A lysine juts from a helix of the pilin gene-inverting protein from Alphaproteobacteria, its positive charge set among hydrophobic side chains. A nanobody with an acidic CDR3 loop is modelled against this site. Structures and binding outcomes here are all predictions, with no laboratory measurement behind them.

Target: MLFEATGSYDSCLRRALAAAAIPFARVNPARARDFARATGRLAKTDAIDAQMLAAMARSLRPACTSTPSLEREALARLHKRRDQLVLMRKQERTRLVAIDDPIIIEDIEAHIAWLAKQIAEIERQISALIKASAQLTEDQTLLRSIPGIGPVAAATLSALMPELGCLSPKSVAAMAGLAPFNVDSGQFRGRRIIKGGRRRVREALYMAAVSAIRSAHRFAQIYKAMINAGKPAKVAIIAIARKILVTANAIIRDKKPFHP

Starting nanobody: QVQLQESGGGLVQAGGSLRLSCAASGSSFKFFVMGWYRQAPGKEREFVATIFLQGITIYADSVKGRFTISRDNAKNTVYLQMNSLKPEDTAVYYCAVDDGDDFDWDDEDDYWGQGTQVTVSS

Predicted structure:
Amino acid sequence: MLFEATGSYDSCLRRALAAAAIPFARVNPARARDFARATGRLAKTDAIDAQMLAAMARSLRPACTSTPSLEREALARLHKRRDQLVLMRKQERTRLVAIDDPIIIEDIEAHIAWLAKQIAEIERQISALIKASAQLTEDQTLLRSIPGIGPVAAATLSALMPELGCLSPKSVAAMAGLAPFNVDSGQFRGRRIIKGGRRRVREALYMAAVSAIRSAHRFAQIYKAMINAGKPAKVAIIAIARKILVTANAIIRDKKPFHP
Amino acid sequence: QVQLQESGGGLVQAGGSLRLSCAASGSSFKFFVMGWYRQAPGKEREFVATIFLQGITIYADSVKGRFTISRDNAKNTVYLQMNSLKPEDTAVYYCAVDDGDDFDWDDEDDYWGQGTQVTVSS
Repeated sequence: MLFEATGSYDSCLRRALAAAAIPFARVNPARARDFARATGRLAKTDAIDAQMLAAMARSLRPACTSTPSLEREALARLHKRRDQLVLMRKQERTRLVAIDDPIIIEDIEAHIAWLAKQIAEIERQISALIKASAQLTEDQTLLRSIPGIGPVAAATLSALMPELGCLSPKSVAAMAGLAPFNVDSGQFRGRRIIKGGRRRVREALYMAAVSAIRSAHRFAQIYKAMINAGKPAKVAIIAIARKILVTANAIIRDKKPFHP
Repeated sequence: QVQLQESGGGLVQAGGSLRLSCAASGSSFKFFVMGWYRQAPGKEREFVATIFLQGITIYADSVKGRFTISRDNAKNTVYLQMNSLKPEDTAVYYCAVDDGDDFDWDDEDDYWGQGTQVTVSS
């Protein structure tokens, strides 16, 4: 990780803005665009005008106007690296299925073993970072009280959805790309934003939904009802993932563990 | 394009067993969701069993305890072991798989096999 190039300069600016209690969009056009979409206002360009920033600031709760802590930024960087390693491992596993050359198989298997080792090390560093922060530890405890959310999913939500607890149920679902009705097919810019910003959140919530279906009979009943009504399995799982996300948002907002 | 090849259906006496197989080929090597469905004559298609990538299984109440779903990820194949078959299990059995990666809600259709007939005589 490069400390000198970007982290220290940007970190100084972010700390100064947090110390002044300035409402953030932090000049991050992608996050401001996500907010605009979640509130039903779509930005047509990458540029964000002052009116949209003001609307965003008025909609957020006062506790949500500060910039992310240094610990949360470090968590996000570690989680991004983990995602890169996991993707590399998936790519190598895919190649392995199609190959029958023993020399190439051995090479690919050695690389997969190395990636697994690196992923485990990053996960250890993530766990250590969370343990060192009282705020992240509290959030992890709250999130893990939800059926289907394990340690990995809870860490993903903390790292990649810092606005959790700060938005309405509709807005948080839209920001994660789990809104019940997608705004028409063919919105390539919308898909690119979701794909680039929130895909790992959707994957984590999808896996949490599968786990919840096994562990909570109510979610199993919802799944079966949707399947018997003719819905594709993926649609049924995404609906449950949305319910889990809305619950996670409420739990972080209210600082109360999951209660059935 | 995902292509599904079902096999293992046939005629069996009540109390007997059958094992259905569905091999998937084409575009994706790892389906997150694979499942079995059935449709009896004059009835709507109904859910039988689902297996997720991590091995978690869900069964319809009517088959729980008698049917076992399993998968072989190396072969992209899903199986349905059907034991203690009853005449009411008579149906065309379909396998279905999701479209694979990306967790993108605009790719929501499942891929379906053409079905295999299971007939349970009394």

Numbering runs sequentially along each chain, not by an antibody scheme. Every swap is in the nanobody.

## Variant 1: positions 102 and 104

Here CDR3 takes tyrosine in place of Asp102 and glycine in place of Asp104. Predicted binding is greatly diminished. Asp102 forms a salt bridge with target Arg199, while Asp104 only grazes target Lys234. The variant cannot be placed reliably, perhaps because it sheds negative charge beside a basic surface.

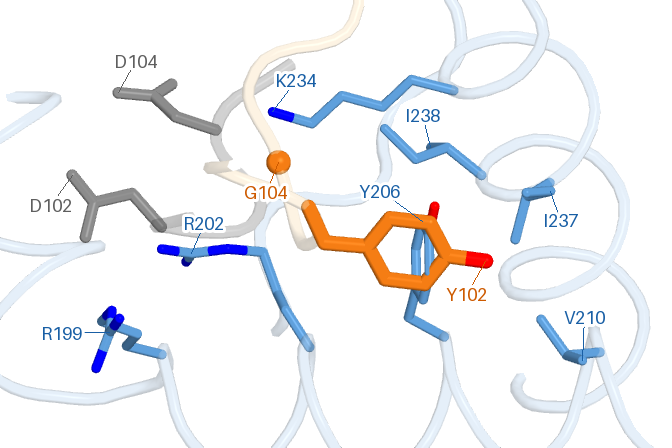
Tyr102 and Gly104, laid onto the earlier pose near target Arg199, Arg202 and Lys234, with old side chains gray, new ones orange and target residues blue. These views use one predicted model apiece and draw its polar contacts as dashes; only those that persist from model to model count as bonds in the text.

## Variant 2: positions 50 and 104

With methionine in place of Thr50 and serine in place of Asp104, the model suggests a far worse binder than the starting design. Thr50, in CDR2, hydrogen-bonds to target Tyr223, which methionine's longer, nonpolar side chain is ill suited to do. No dependable pose emerges, and either swap could be responsible.

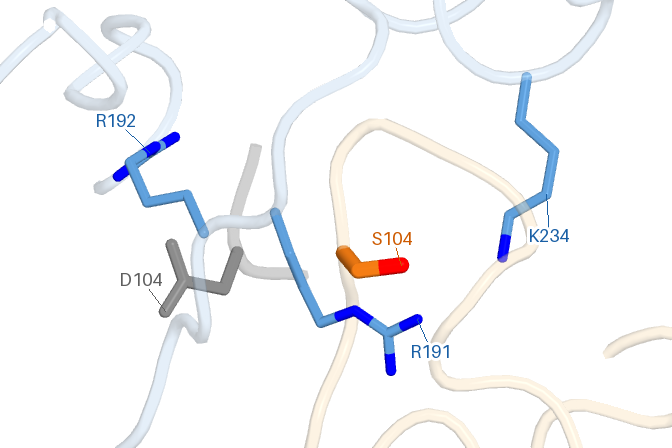
Serine in place of Asp104, with target Arg191, Arg192 and Lys234.

## Variant 3: positions 99 and 100

Predicted binding strength is lower with asparagine in place of Asp99 and arginine in place of Gly100. Asp99 pairs with target Lys234, whereas neutral asparagine finds no lasting partner. Arg100 reaches that lysine, which glycine does not, but brings like charges together.

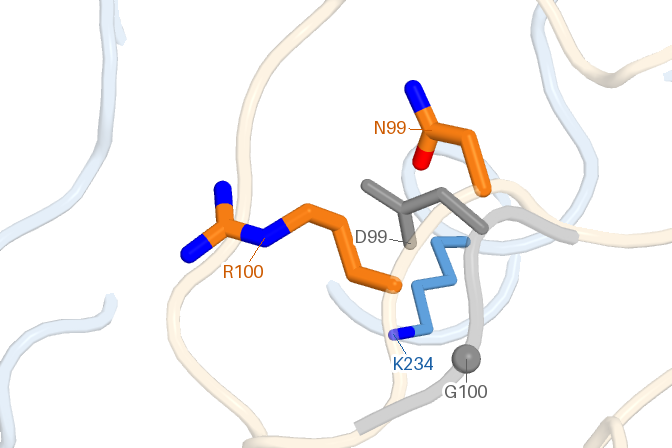
Asn99 and Arg100 near target Lys234, with the old binder laid onto the new pose.

## Variant 4: positions 50 and 102

With serine in place of Thr50 and alanine in place of Asp102, computed affinity decreases sharply. Serine keeps a hydroxyl but lacks a methyl group to rest against target Tyr223, and alanine cannot pair with target Arg199. The pose is too uncertain to separate these effects.

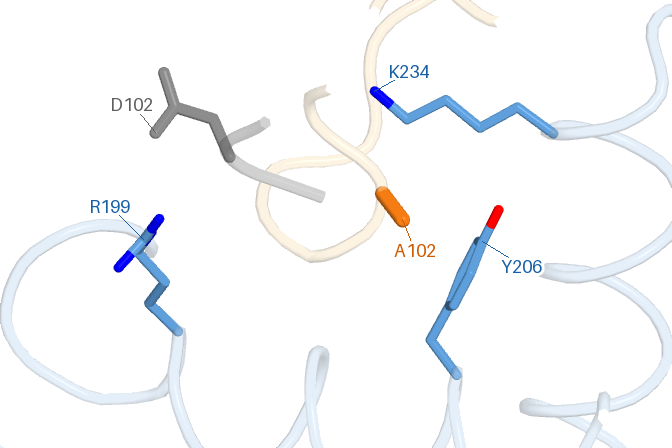
Alanine in place of Asp102, laid onto the earlier pose near target Arg199, Tyr206 and Lys234.

## Variant 5: positions 56 and 59

Benchmarked against the starting design, a variant with tyrosine in place of Ile56 and tryptophan in place of Tyr59 ranks far lower for predicted binding. Ile56 nestles against target Val210 and Arg214, and the backbone of Tyr59 hydrogen-bonds to target Lys224. Larger rings may crowd CDR2, though no trustworthy pose shows this.

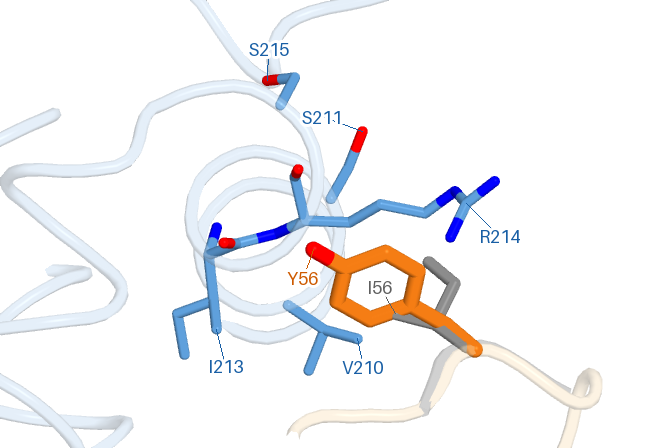
Tyrosine in place of Ile56, laid onto the earlier pose near target Val210, Ile213 and Arg214.

## Variant 6: positions 58 and 108

After swapping in valine in place of Ile58 and methionine in place of Glu108, expected affinity improves. Val58 trades target Ile213 for Tyr223 and keeps Lys224. Glu108 touches only target Val235, while Met108 also reaches Phe188, Lys234 and Ile238, a largely greasy patch that plausibly suits an uncharged chain. Nearby, the nanobody's Asp106 gains a salt bridge with target Arg192. Both swaps carry forward.

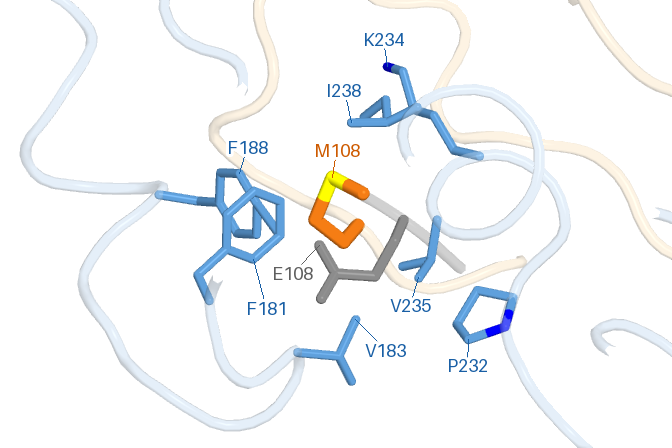
Methionine in place of Glu108, with target Phe188, Lys234, Val235 and Ile238.

## Variant 7: positions 32 and 52

Here we examine leucine in place of Phe32, in CDR1, and tyrosine in place of Phe52. Modelled binding falls far below the best design so far. Leu32 exchanges ring packing on target Tyr206 for a backbone hydrogen bond. Phe52 sits among target Val210, Tyr223 and Ile237; Tyr52 adds hydrogen bonds to Tyr223 and the Ala233 backbone. But the pose shifts, and the nanobody's Thr50 loses Tyr223. The new bonds may cost a better fit.

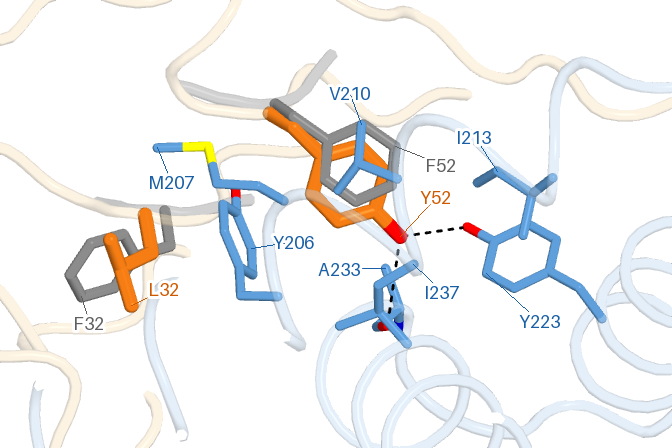
Tyr52 and Leu32, with target Tyr206, Val210, Tyr223, Ala233 and Ile237.

## Variant 8: positions 105 and 109

With glutamate in place of Trp105 and tyrosine in place of Asp109, the variant looks like a much worse binder in the prediction, with no settled pose. Trp105 lies against target Leu178, Arg202, Tyr206 and Ile238, while Asp109 just brushes Pro232. Putting a charge into that largely nonpolar recess is a plausible cause.

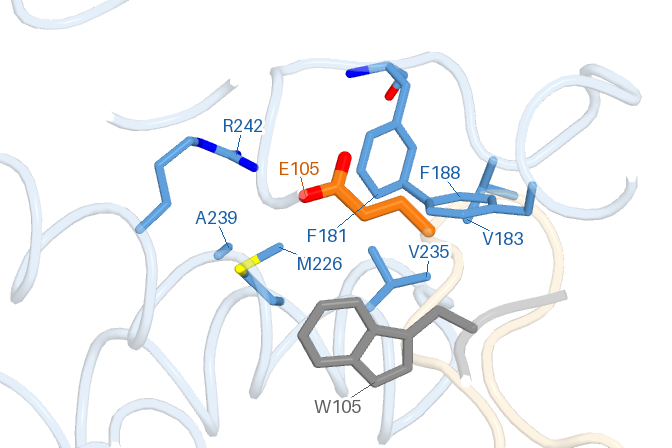
Glutamate in place of Trp105, laid onto the earlier pose near target Phe181, Phe188 and Val235.

## Variant 9: positions 101 and 110

Computed binding strength is far lower with glutamate in place of Asp101 and tyrosine in place of Asp110. Asp101 scarcely meets target Lys234, but Asp110 touches Pro232 and hydrogen-bonds to the Ala233 backbone. A bulky ring may disrupt that short link, although the new pose is unreliable.

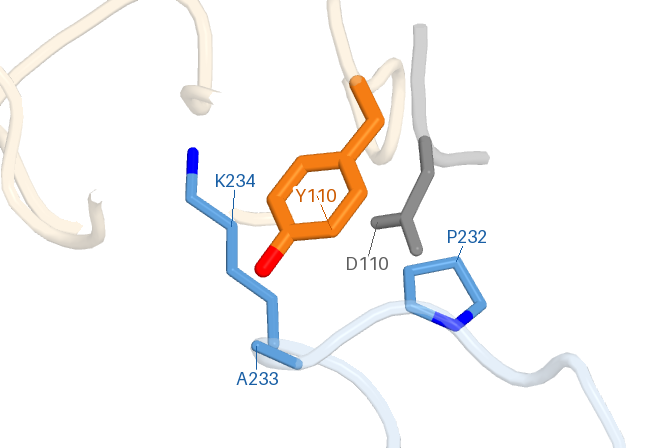
Tyrosine in place of Asp110, with target Pro232, Ala233 and Lys234.

## Variant 10: positions 33 and 109

With isoleucine in place of Val33 and asparagine in place of Asp109, predicted affinity increases. Val33 touches target Ala233, and isoleucine's extra carbon extends that contact to Lys234. Asn109 has no stable partner, and the nanobody's Asp106 loses its bridge to target Arg192, so fuller packing is the likelier explanation. Both swaps are kept.

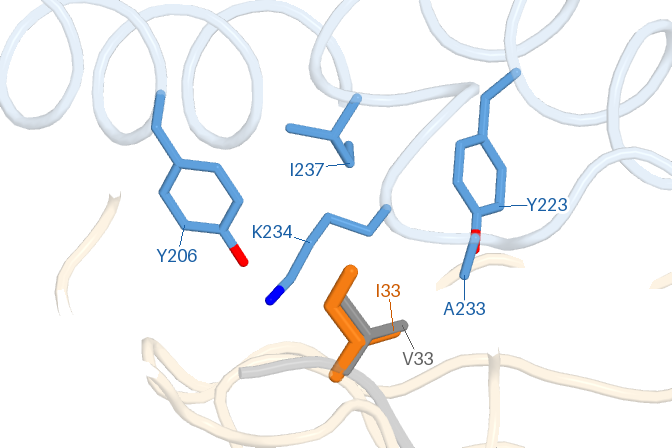
Isoleucine in place of Val33, with target Ala233, Lys234 and Ile237.

## Variant 11: positions 102 and 106

Against the best design so far, tyrosine in place of Asp102 with glutamate in place of Asp106 ranks lower for modelled binding. Position 102 gives up a backbone hydrogen bond to target Arg199 and leans on Lys234. Asp106 skims target Arg191 and Lys195, whereas Glu106 pairs with Arg189. That gain apparently fails to compensate, as the nanobody's Phe103 and Asp104 also lose their bonds to target Arg202.

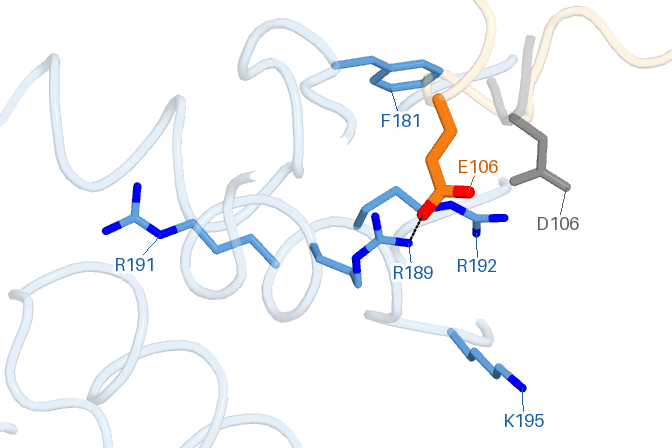
Glutamate in place of Asp106, with target Arg189, Arg191 and Lys195.

## Variant 12: positions 32 and 105

Expected affinity improves with leucine in place of Phe32 and phenylalanine in place of Trp105. Leu32 lets go of target Met207 but stays against Tyr206, adding a backbone hydrogen bond. Trp105 now touches target Ile194, Lys234 and Ile238; Phe105 trades Ile194 for Leu178, Arg202 and Tyr206, perhaps seating more snugly. Both swaps carry forward. Since variant 7 also has Leu32, suspicion there falls on Tyr52.

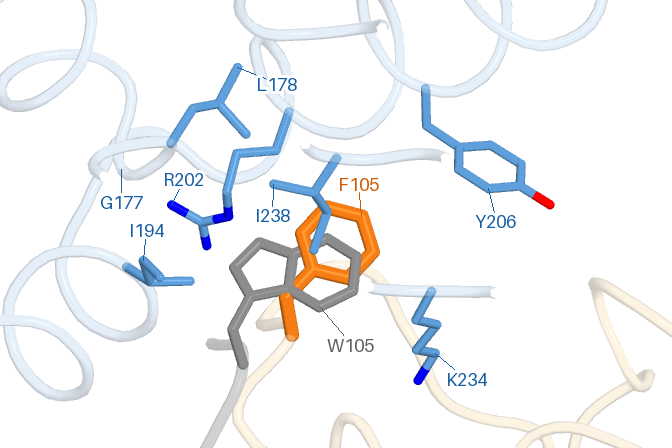
Phenylalanine in place of Trp105, with target Leu178, Arg202, Tyr206 and Ile238.

## Variant 13: positions 33 and 104

Here valine in place of Ile33 accompanies glutamate in place of Asp104. Predicted binding is diminished. Glu104 preserves the salt bridge with target Arg202, but the shorter Val33 no longer reaches Lys234. The nanobody's Asp101 also loses its bridge to that lysine, and Phe105 leaves target Tyr206.

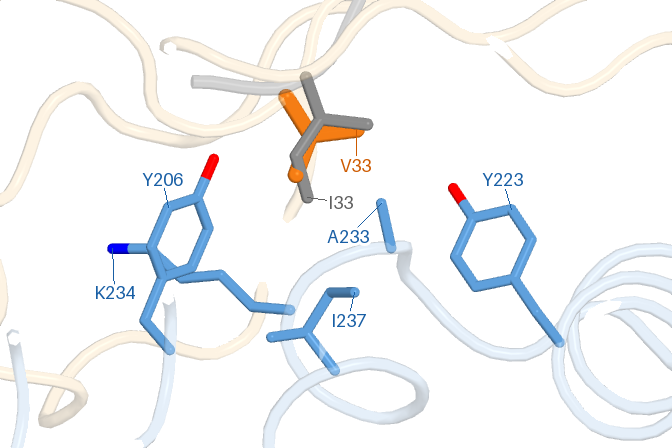
Valine in place of Ile33, with target Tyr206, Ala233 and Lys234.

## Variant 14: positions 33 and 110

With valine in place of Ile33 and glutamate in place of Asp110, the model suggests a worse binder than the best design so far. Val33 again misses target Lys234, and the longer Glu110 keeps Pro232 but loses the Ala233 hydrogen bond. The nanobody's Asp98 gains a bond to the Lys234 backbone, while Asp101, Asp104 and Asp106 lose salt bridges.

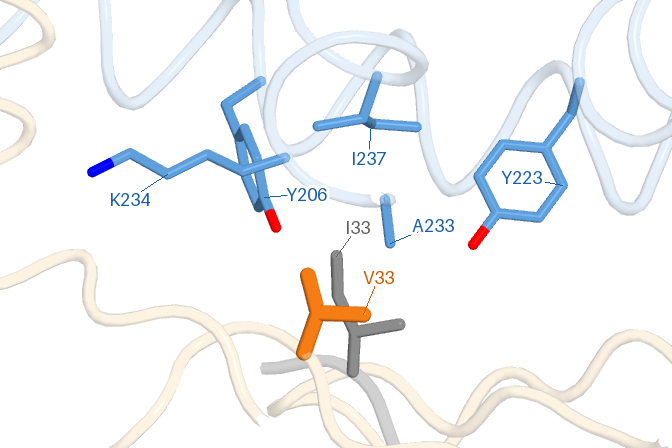
Valine in place of Ile33, with target Ala233, Lys234 and Ile237.

## What the predictions favor

The best design overall is variant 12, predicted to bind far better than the start. It carries Leu32, Ile33, Val58, Phe105, Met108 and Asn109.

Final nanobody: QVQLQESGGGLVQAGGSLRLSCAASGSSFKFLIMGWYRQAPGKEREFVATIFLQGITVYADSVKGRFTISRDNAKNTVYLQMNSLKPEDTAVYYCAVDDGDDFDFDDMNDYWGQGTQVTVSS

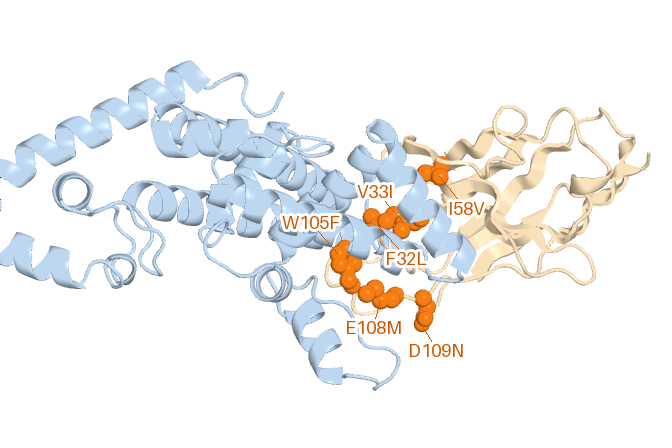
The final complex, with the target pale blue, the binder pale orange and side chains that differ from the start as orange spheres.

Because swaps come in pairs, individual preferences remain inferences. The predictions favor a hydrophobic core: isoleucine at 33 against target Ala233 and Lys234, phenylalanine at 52 against Val210 and Ile237, and phenylalanine at 105 and methionine at 108 around Ile238. Binder Phe47 and Phe103 add aromatic packing, while Thr50 and Asp110 supply short hydrogen-bonding side chains for target Tyr223 and Ala233.

Around that core, they favor acids facing the target's bases: Asp61 to Lys224, Asp99 and Asp101 to Lys234, Asp102 to Arg199, Asp104 to Arg202 and Asp106 to Lys195. They argue against removing those charges, placing a charge at 105, adding bulk in CDR2 or lengthening Asp110.